# Designing a minibinder for an anti-sigma factor antagonist

The target is an anti-sigma factor antagonist from a Bacillota bacterium, possibly just one domain of it.

Target sequence: MDIAIRRKRNALIVSLDGELDLATAAEVKERVDAALAANAKVNHLIWDLEKVGFIDSSGLAVLLGRYKEIQARSGKVIALRALEPVRRVLTMAGMERIMQFADTEEQALAQIGGKR

Starting binder: SDERERREREARERRENRRLIRELKRSLRPKKRYLIRQRERADDGEREEIEEEIDNIDELLDILDEQEEQIEREEAAAQ

The predicted pose of the binder on its target:
């Protein structure tokens, strides 16, 4: 699993390349938690899922756990470029209750307010 | 193309979605049981992290239950 993390304004953008499952969930959790801890002024989280081909229940738990941290910061979570079959898993697992979907980075940034 | 094909496609999708939800729930319960056992052996710092993981699983299970109930309501309405 390749994980790239960058910050844009008050959002953390996490790009994942691979499968988000039992084998990779712990690394994703640790990397994102460290980035959020190092960036107390980040309020929002954007999951760039374009290169994620599969998510299982371990992956869903990671997404939910990071949503709780962002909610505590009064922010929003965006799923960017979630493609099939990942989009179907997210929708059926009710993830639209805790995150919004976007097709481009510009749309994702607009959904969090687009400031600056 | 027509109404019958749409209804058959939707019914098939509901069955597939219900199966996915049940598979997700089935995989979460053993993970929760494992975490509960690990919590009994954890120190204070480790225990807090484990409790957060258990809470995340419980919330996900609740969401999945609600999604399954919604599918059952849609199935009943389609009959």
């Amino acid at each position: 699993m390749d994980i790239a993390i960058r910050r844009k304004r008050n959002a953390l953008i996490v790009s994942l390349d691979g499968e988000l499952d039992l084998a990779t969930a712990a690394e994703v959790k640790e990397r994102v938690d460290a980035a959020l801890a190092a960036n107390a002024k980040v309020n929002h989280l954007i999951w760039d899922l374009e290169k994620v081909g599969f998510i299982d229940s371990s992956g869903l738990a990671v997404l939910l756990g990071r949503y709780k941290e962002i909610q505590a910061r009064s922010g929003k979570v965006i799923a960017l470029r979630a493609l099939e079959p990942v989009r179907r898993v997210l929708t059926m697992a009710g993830m639209e209750r805790i995150m919004q979907f976007a097709d481009t980075e510009e749309q994702a940034l607009a959904q969090i307010g687009g400031k600056r | 193309s027509d109404e019958r094909e749409r209804r058959e496609r939707e019914a098939r999708e509901r069955r597939e979605n219900r199966r996915l939800i049940r598979e997700l729930k089935r995989s979460l319960r053993p993970k929760k049981r494992y975490l509960i056992r690990q919590r009994e052996r954890a120190d204070d710092g480790e225990r807090e992290e484990i409790e957060e993981e258990i809470d995340n699983i419980d919330e996900l299970l609740d969401i999945l239950d609600e999604q399954e109930e919604q599918i059952e309501r849609e199935e009943a309405a389609a009959q």

Every structure here is a computer model, and every effect on binding is predicted from those models rather than measured.

## Round 1

On the binder's first helix, Leu20 rests against the target's Val89 and Met92, while Asp55, on the second, only grazes the target's Lys68. What does Leu20→Trp/Asp55→Lys do to the starting design?

The modelled interaction gets far weaker, and no reliable binding arrangement emerges. Tryptophan may be too bulky here, or the new lysine may repel Lys68. The starting design remains the running best.

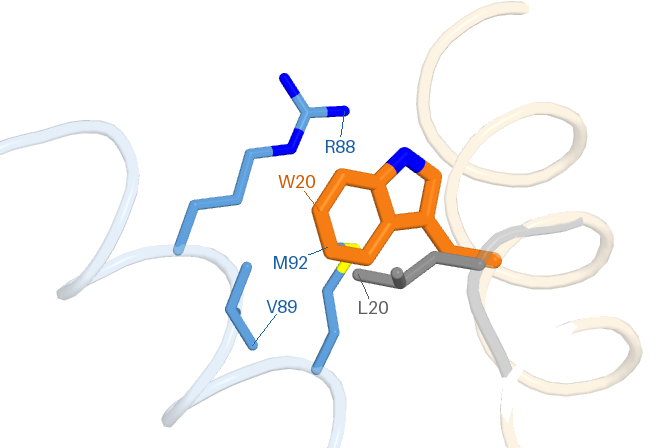
The binder's Leu20→Trp near the target's Arg88, Val89 and Met92, with the old side chain gray, the new one orange and target residues blue. Here and below, any dashes link polar atoms that lie close in one sampled model; the text goes by what most predictions agree on, which may be fewer bonds.

## Round 2

Besides Leu20, the binder has Leu28 against the target's Ser57, and Leu60 against the target's own Leu60. How does Leu20→Met/Leu28→Ile/Leu60→Asn fare?

It greatly weakens the modelled interaction, leaving the binder's placement uncertain. Two swaps stay hydrophobic, so the polar asparagine facing a leucine is the natural suspect, though it is not tested alone.

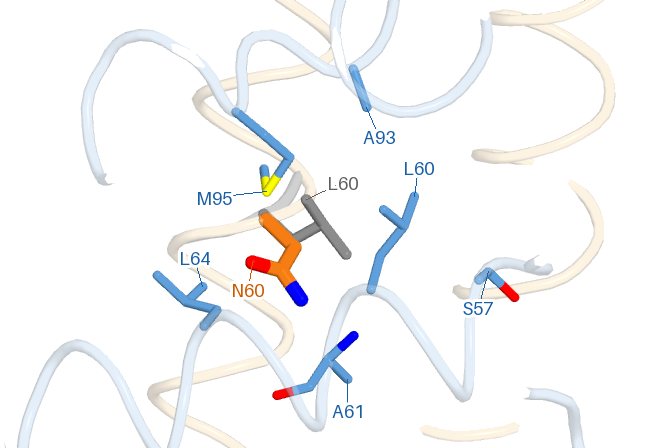
The binder's Leu60→Asn, with the target's Leu60, Ala61 and Leu64.

## Round 3

The binder's Ser27 hydrogen-bonds to the target's Ser57. Its Gln67 lies against the target's Gly94 and hydrogen-bonds to Arg97 and the Met92 backbone. What follows from Leu20→Val/Ser27→Asp/Gln67→Val?

The modelled interaction is much weaker, with no dependable docking. Valine cannot make glutamine's side-chain hydrogen bonds, but shortening position 20 or charging position 27 could also be responsible.

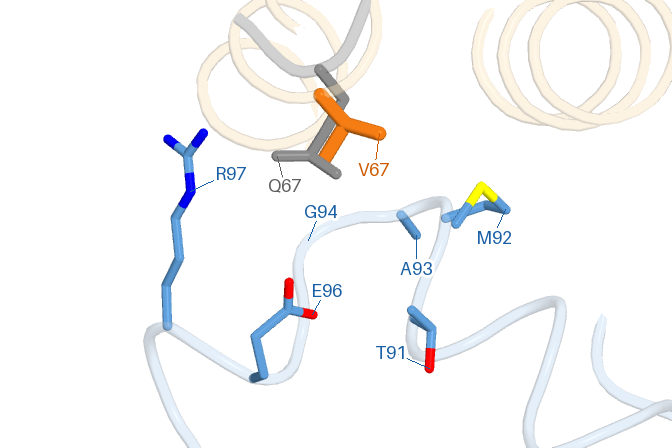
The binder's Gln67→Val beside the target's Thr91, Met92, Gly94 and Arg97.

## Round 4

On the first helix, Glu16 brushes the target's Arg88, and Lys31 hydrogen-bonds to the target's Ser58. Where does Glu16→Ala/Lys31→Met take the design?

The modelled interaction gets stronger, and this becomes the running best. Ala16 makes no lasting contact, Met31 lies against Ser58, and the binder's Gln67 gains a hydrogen bond to the target's Thr91 backbone. Methionine may cover this spot without the cost of stripping water from a charge, and alanine favors helices, so either could contribute.

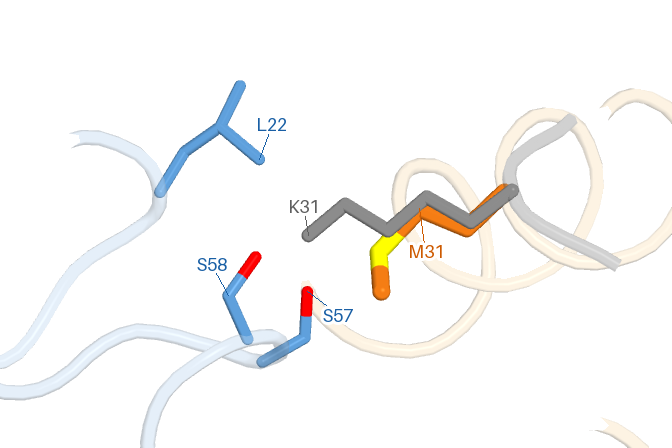
The binder's Lys31→Met near the target's Leu22, Ser57 and Ser58.

## Round 5

Ile63, on the binder's second helix, sits against the target's Gly94 and Arg97. What happens with Ile63→Ser?

The result is a weaker modelled interaction. Ser63 hydrogen-bonds to the target's Ala93 backbone, and the first helix gains contacts with the target's Ser57 and Arg88. However, the binder's Gln67 loses its hold on the target's Thr91, Met92 and Gly94. Isoleucine's bulk probably both covers this surface and helps position Gln67.

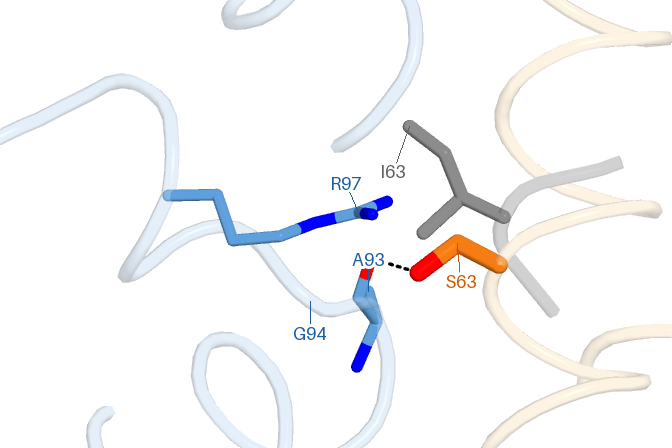
The binder's Ile63→Ser, with the target's Ala93, Gly94 and Arg97.

## Round 6

The binder's Leu24 touches the target's Ser57 and Leu60. What does Leu24→Ser change?

The modelled interaction weakens sharply, and the binder finds no convincing position. With just one mutation, the loss belongs to position 24. A small polar side chain probably leaves a gap where leucine made hydrophobic contact.

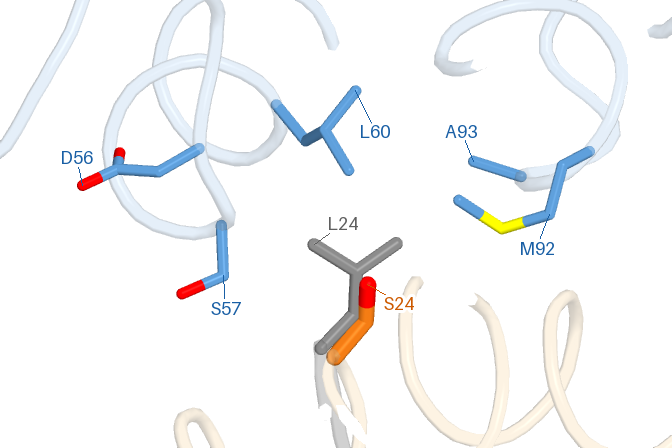
The binder's Leu24→Ser near the target's Ser57, Leu60 and Met92.

## Round 7

The binder's Asn17 hydrogen-bonds to the target's Arg88 and leans on its Met92. How does the similarly sized replacement Asn17→Leu do?

It makes the modelled interaction far weaker, with no trustworthy complex. Leucine might seem a good partner for methionine, but it offers the charged arginine no polar group. The site appears to prefer a polar side chain.

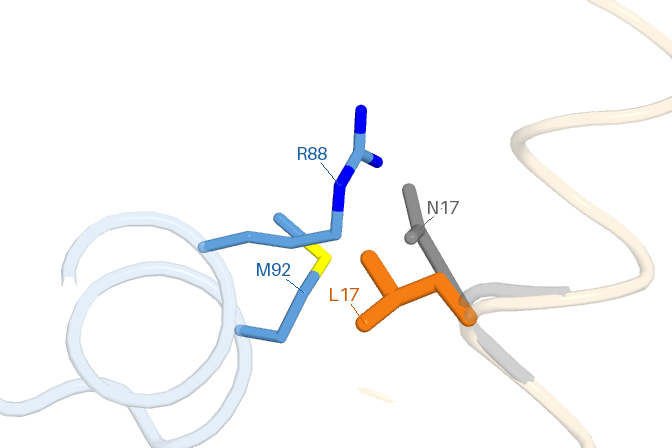
The binder's Asn17→Leu beside the target's Arg88 and Met92.

## Round 8

The binder's Ser27 uses its hydroxyl to bond with the target's Ser57. What comes of adding a methyl group through Ser27→Thr?

The modelled interaction gets weaker. Thr27 keeps the hydrogen bond, and the backbone of the binder's Leu24 adds another to Ser57, so the contacts do not explain the loss. Threonine's branched side chain may sit less comfortably in the helix.

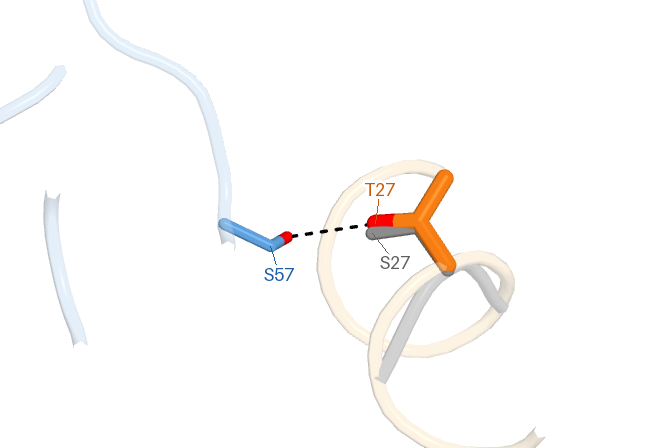
The binder's Ser27→Thr next to the target's Ser57.

## Round 9

The binder's Leu24 meets the target's Ser57 and Leu60, and its Asn56 hydrogen-bonds to the target's Lys68. What should we expect from Leu24→Ala/Asn56→Tyr?

A much weaker modelled interaction follows, and the docking becomes unreliable. Alanine, like serine earlier, removes most of the side chain at 24, which suggests that size matters there. Tyrosine could add crowding of its own.

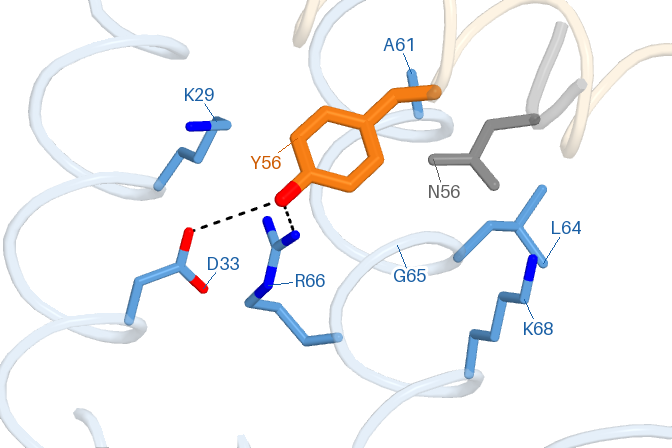
The binder's Asn56→Tyr among the target's Leu64, Gly65 and Lys68.

## Round 10

Glu59, on the binder's second helix, forms a salt bridge with the target's Lys68. What is the effect of Glu59→Ile?

The modelled interaction strengthens, giving a new running best. Ile59 settles against the target's Leu64, as does the binder's Asn56, while the binder's Asp55 takes over the bridge to Lys68. The binder's Glu66 also gains packing against the target's Arg97. The trade probably pays because it adds hydrophobic contact while a neighbor satisfies the charge.

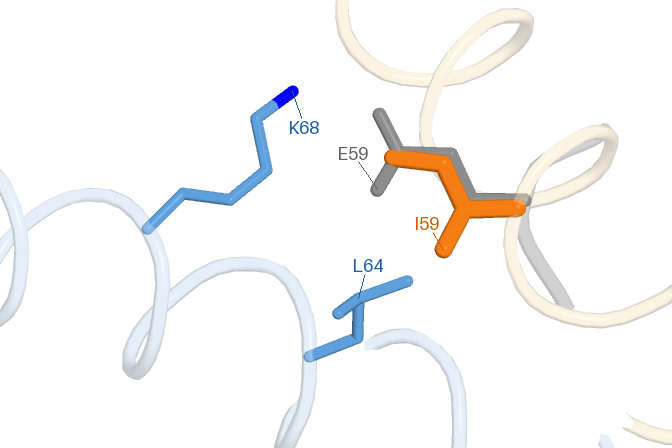
The binder's Glu59→Ile, with the target's Leu64 and Lys68.

## Round 11

The binder's Asp55 and Asn56 now both bond to the target's Lys68, with Asn56 also touching the target's Leu64. The binder's Leu28 still meets the target's Ser57. How does Leu28→Tyr/Asp55→Trp/Asn56→Leu turn out?

The modelled interaction becomes far weaker, and the binder cannot be placed with confidence. Lys68 loses both polar partners, a plausible cause, although two large new rings might also clash.

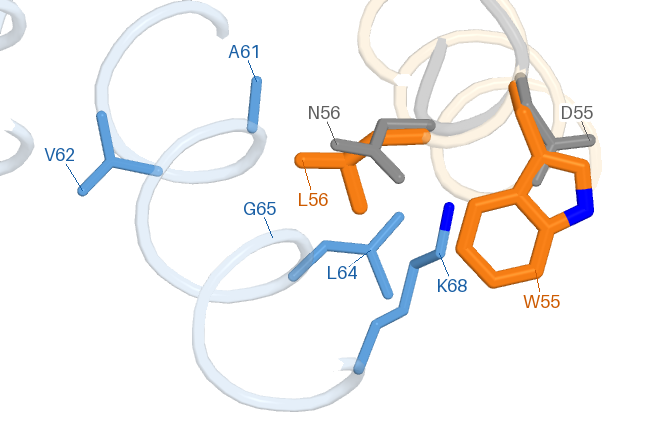
The binder's Asp55→Trp/Asn56→Leu near the target's Leu64, Gly65 and Lys68.

## Round 12

The binder's Ile21 touches the target's Met92, its Leu64 touches the target's Ala93, and its Glu66 lies along the target's Arg97 in a salt bridge. What does Ile21→Val/Leu64→Asn/Glu66→His bring?

It brings a large drop in modelled interaction strength and no settled arrangement. Asparagine makes a hydrophobic contact polar, and histidine gives up the negative charge facing Arg97. Either could outweigh the trimming at 21.

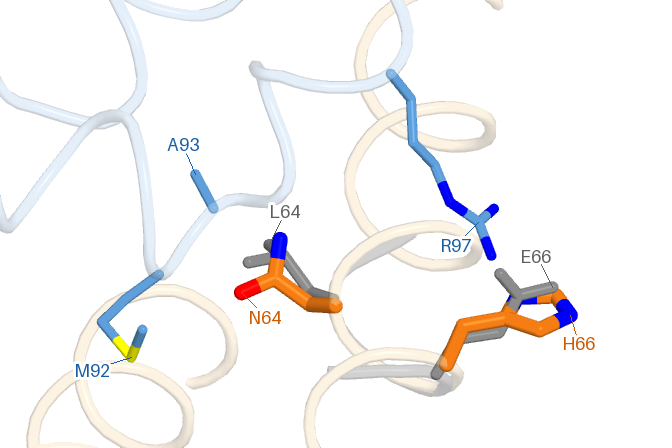
The binder's Leu64→Asn/Glu66→His, with the target's Met92, Ala93 and Arg97.

## Round 13

The binder's Ile21 contacts the target's Met92, whereas Asp65 and Ile71, on the second helix, have no regular target partner. What about Ile21→Val/Asp65→Ser/Ile71→Leu?

The modelled interaction grows stronger, and all three mutations pass into the running best. Val21 keeps its contact, Ser65 stays clear of the target, and Leu71 now reaches Met92. That added hydrophobic contact is an attractive explanation, but the credit cannot be divided. Valine at 21 also now looks an unlikely cause of the previous round's loss.

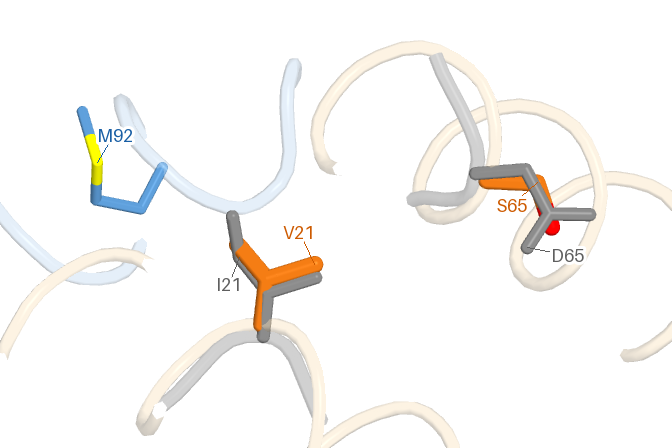
The binder's Ile21→Val/Asp65→Ser, with the target's Met92.

## Round 14

The binder's Glu66 both presses against the target's Arg97 and pairs with its charge. Does shortening it by Glu66→Asp matter?

The modelled interaction is about as strong as before, and the running best keeps glutamate. Asp66 preserves both the packing and the salt bridge, presumably because the flexible arginine can meet either acid.

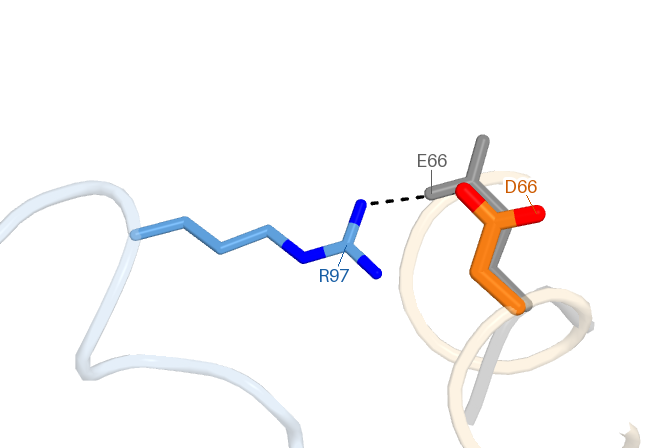
The binder's Glu66→Asp next to the target's Arg97.

## Round 15

The binder's Leu20 contacts the target's Val89 and Met92, its Glu53 skims the target's Lys29, and its Leu64 meets the target's Ala93. What results from Leu20→Asp/Glu53→Lys/Leu64→Phe?

The modelled interaction is greatly weakened, with no credible binding position. A charge against hydrophobic side chains is probably costly at 20. Lysine may also repel Lys29, and phenylalanine may crowd Ala93.

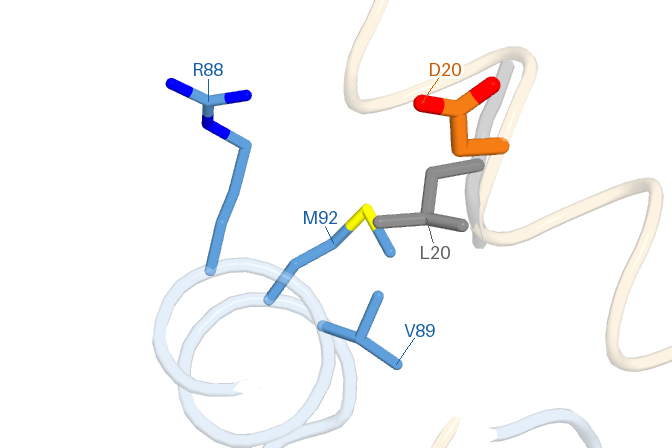
The binder's Leu20→Asp near the target's Arg88, Val89 and Met92.

## Round 16

In the running best, Asn17 touches the target's Met92 but no longer bonds to Arg88, and Glu49 forms a salt bridge with the target's Lys29. How does Asn17→Asp/Glu49→Gln compare?

The modelled interaction comes out weaker. Asp17 gains a salt bridge to Arg88 and still touches Met92, while Gln49 has only marginal contact with Lys29. The lost bridge may be worth more than the new one, or a charge beside Met92 may be unwelcome.

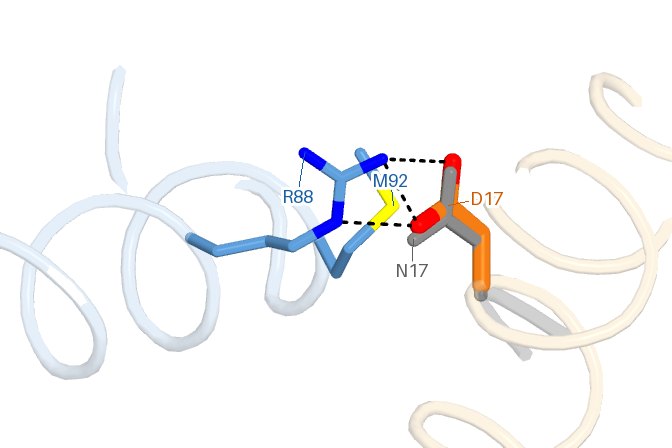
The binder's Asn17→Asp, with the target's Arg88 and Met92.

## Round 17

The binder's Leu60 now nestles among the target's Leu60, Ala61 and Leu64. Its Glu53 lightly touches the target's Lys29, and its Glu66 bridges to the target's Arg97. Where does Glu53→Asp/Leu60→Asn/Glu66→Gln lead?

It leads to a far weaker modelled interaction and an uncertain placement. Both variants with asparagine at 60 lose heavily, which points to a need for hydrophobic contact there, though neutralizing position 66 may contribute.

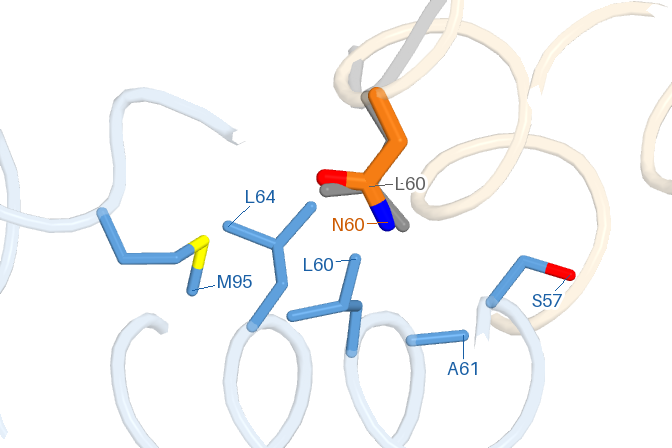
The binder's Leu60→Asn facing the target's Leu60, Ala61 and Leu64.

## Round 18

Ile36, on the binder's first helix, has no persistent contact with the target. What does Ile36→Leu do?

The strength of the modelled interaction is essentially unchanged, and the running best keeps isoleucine. Leu36 also stays off the target, as one might expect for a conservative swap away from the interface.

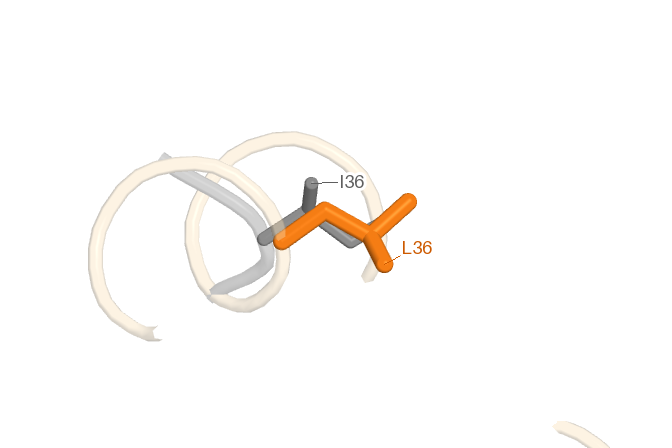
The binder's Ile36→Leu, with no target residue close enough to be drawn.

## What the target wants from a binder

The best design overall comes from round 13 and carries Glu16→Ala/Ile21→Val/Lys31→Met/Glu59→Ile/Asp65→Ser/Ile71→Leu. Its modelled interaction is far stronger than the starting design's, and its interface is confidently predicted.

Final binder: SDERERREREARERRANRRLVRELKRSLRPMKRYLIRQRERADDGEREEIEEEIDNIDILLDILSEQEEQLEREEAAAQ

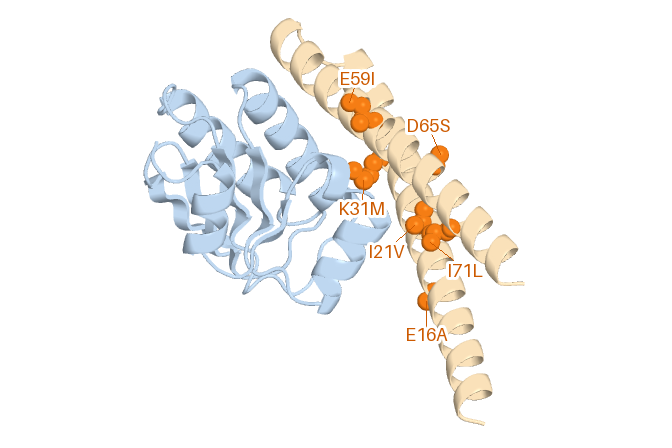
The whole final complex, with the target pale blue, the binder pale orange and side chains that differ from the start as orange spheres.

The predictions favor a core of medium-sized hydrophobic side chains. The binder's Leu20, Val21 and Leu71 gather around the target's Met92, while its Leu24, Ile59 and Leu60 cover the target's Leu60 and Leu64. The binder's Ile63 and Leu64 cover the target's Ala93 and Gly94, and its Leu28 and Met31 lie against the target's Ser57 and Ser58. Single mutations support positions 24, 59 and 63, whereas the evidence for 20, 60 and 64 comes from combinations.

Around that core, the models favor acids at binder positions 49, 55 and 66, facing the target's Lys29, Lys68 and Arg97, with either acid serving at 66. They also favor keeping the binder's polar Asn17 near Met92, Ser27 at Ser57, Asn56 at Lys68 and Gln67 at the Thr91 and Met92 backbone.

The predictions argue against small or polar replacements in the core, leucine at 17 and threonine at 27. More tentatively, they discourage large aromatic rings at the interface and leaving the target's positive charges without partners. A new hydrogen bond or salt bridge does not by itself mean stronger predicted binding, since what is given up may matter more.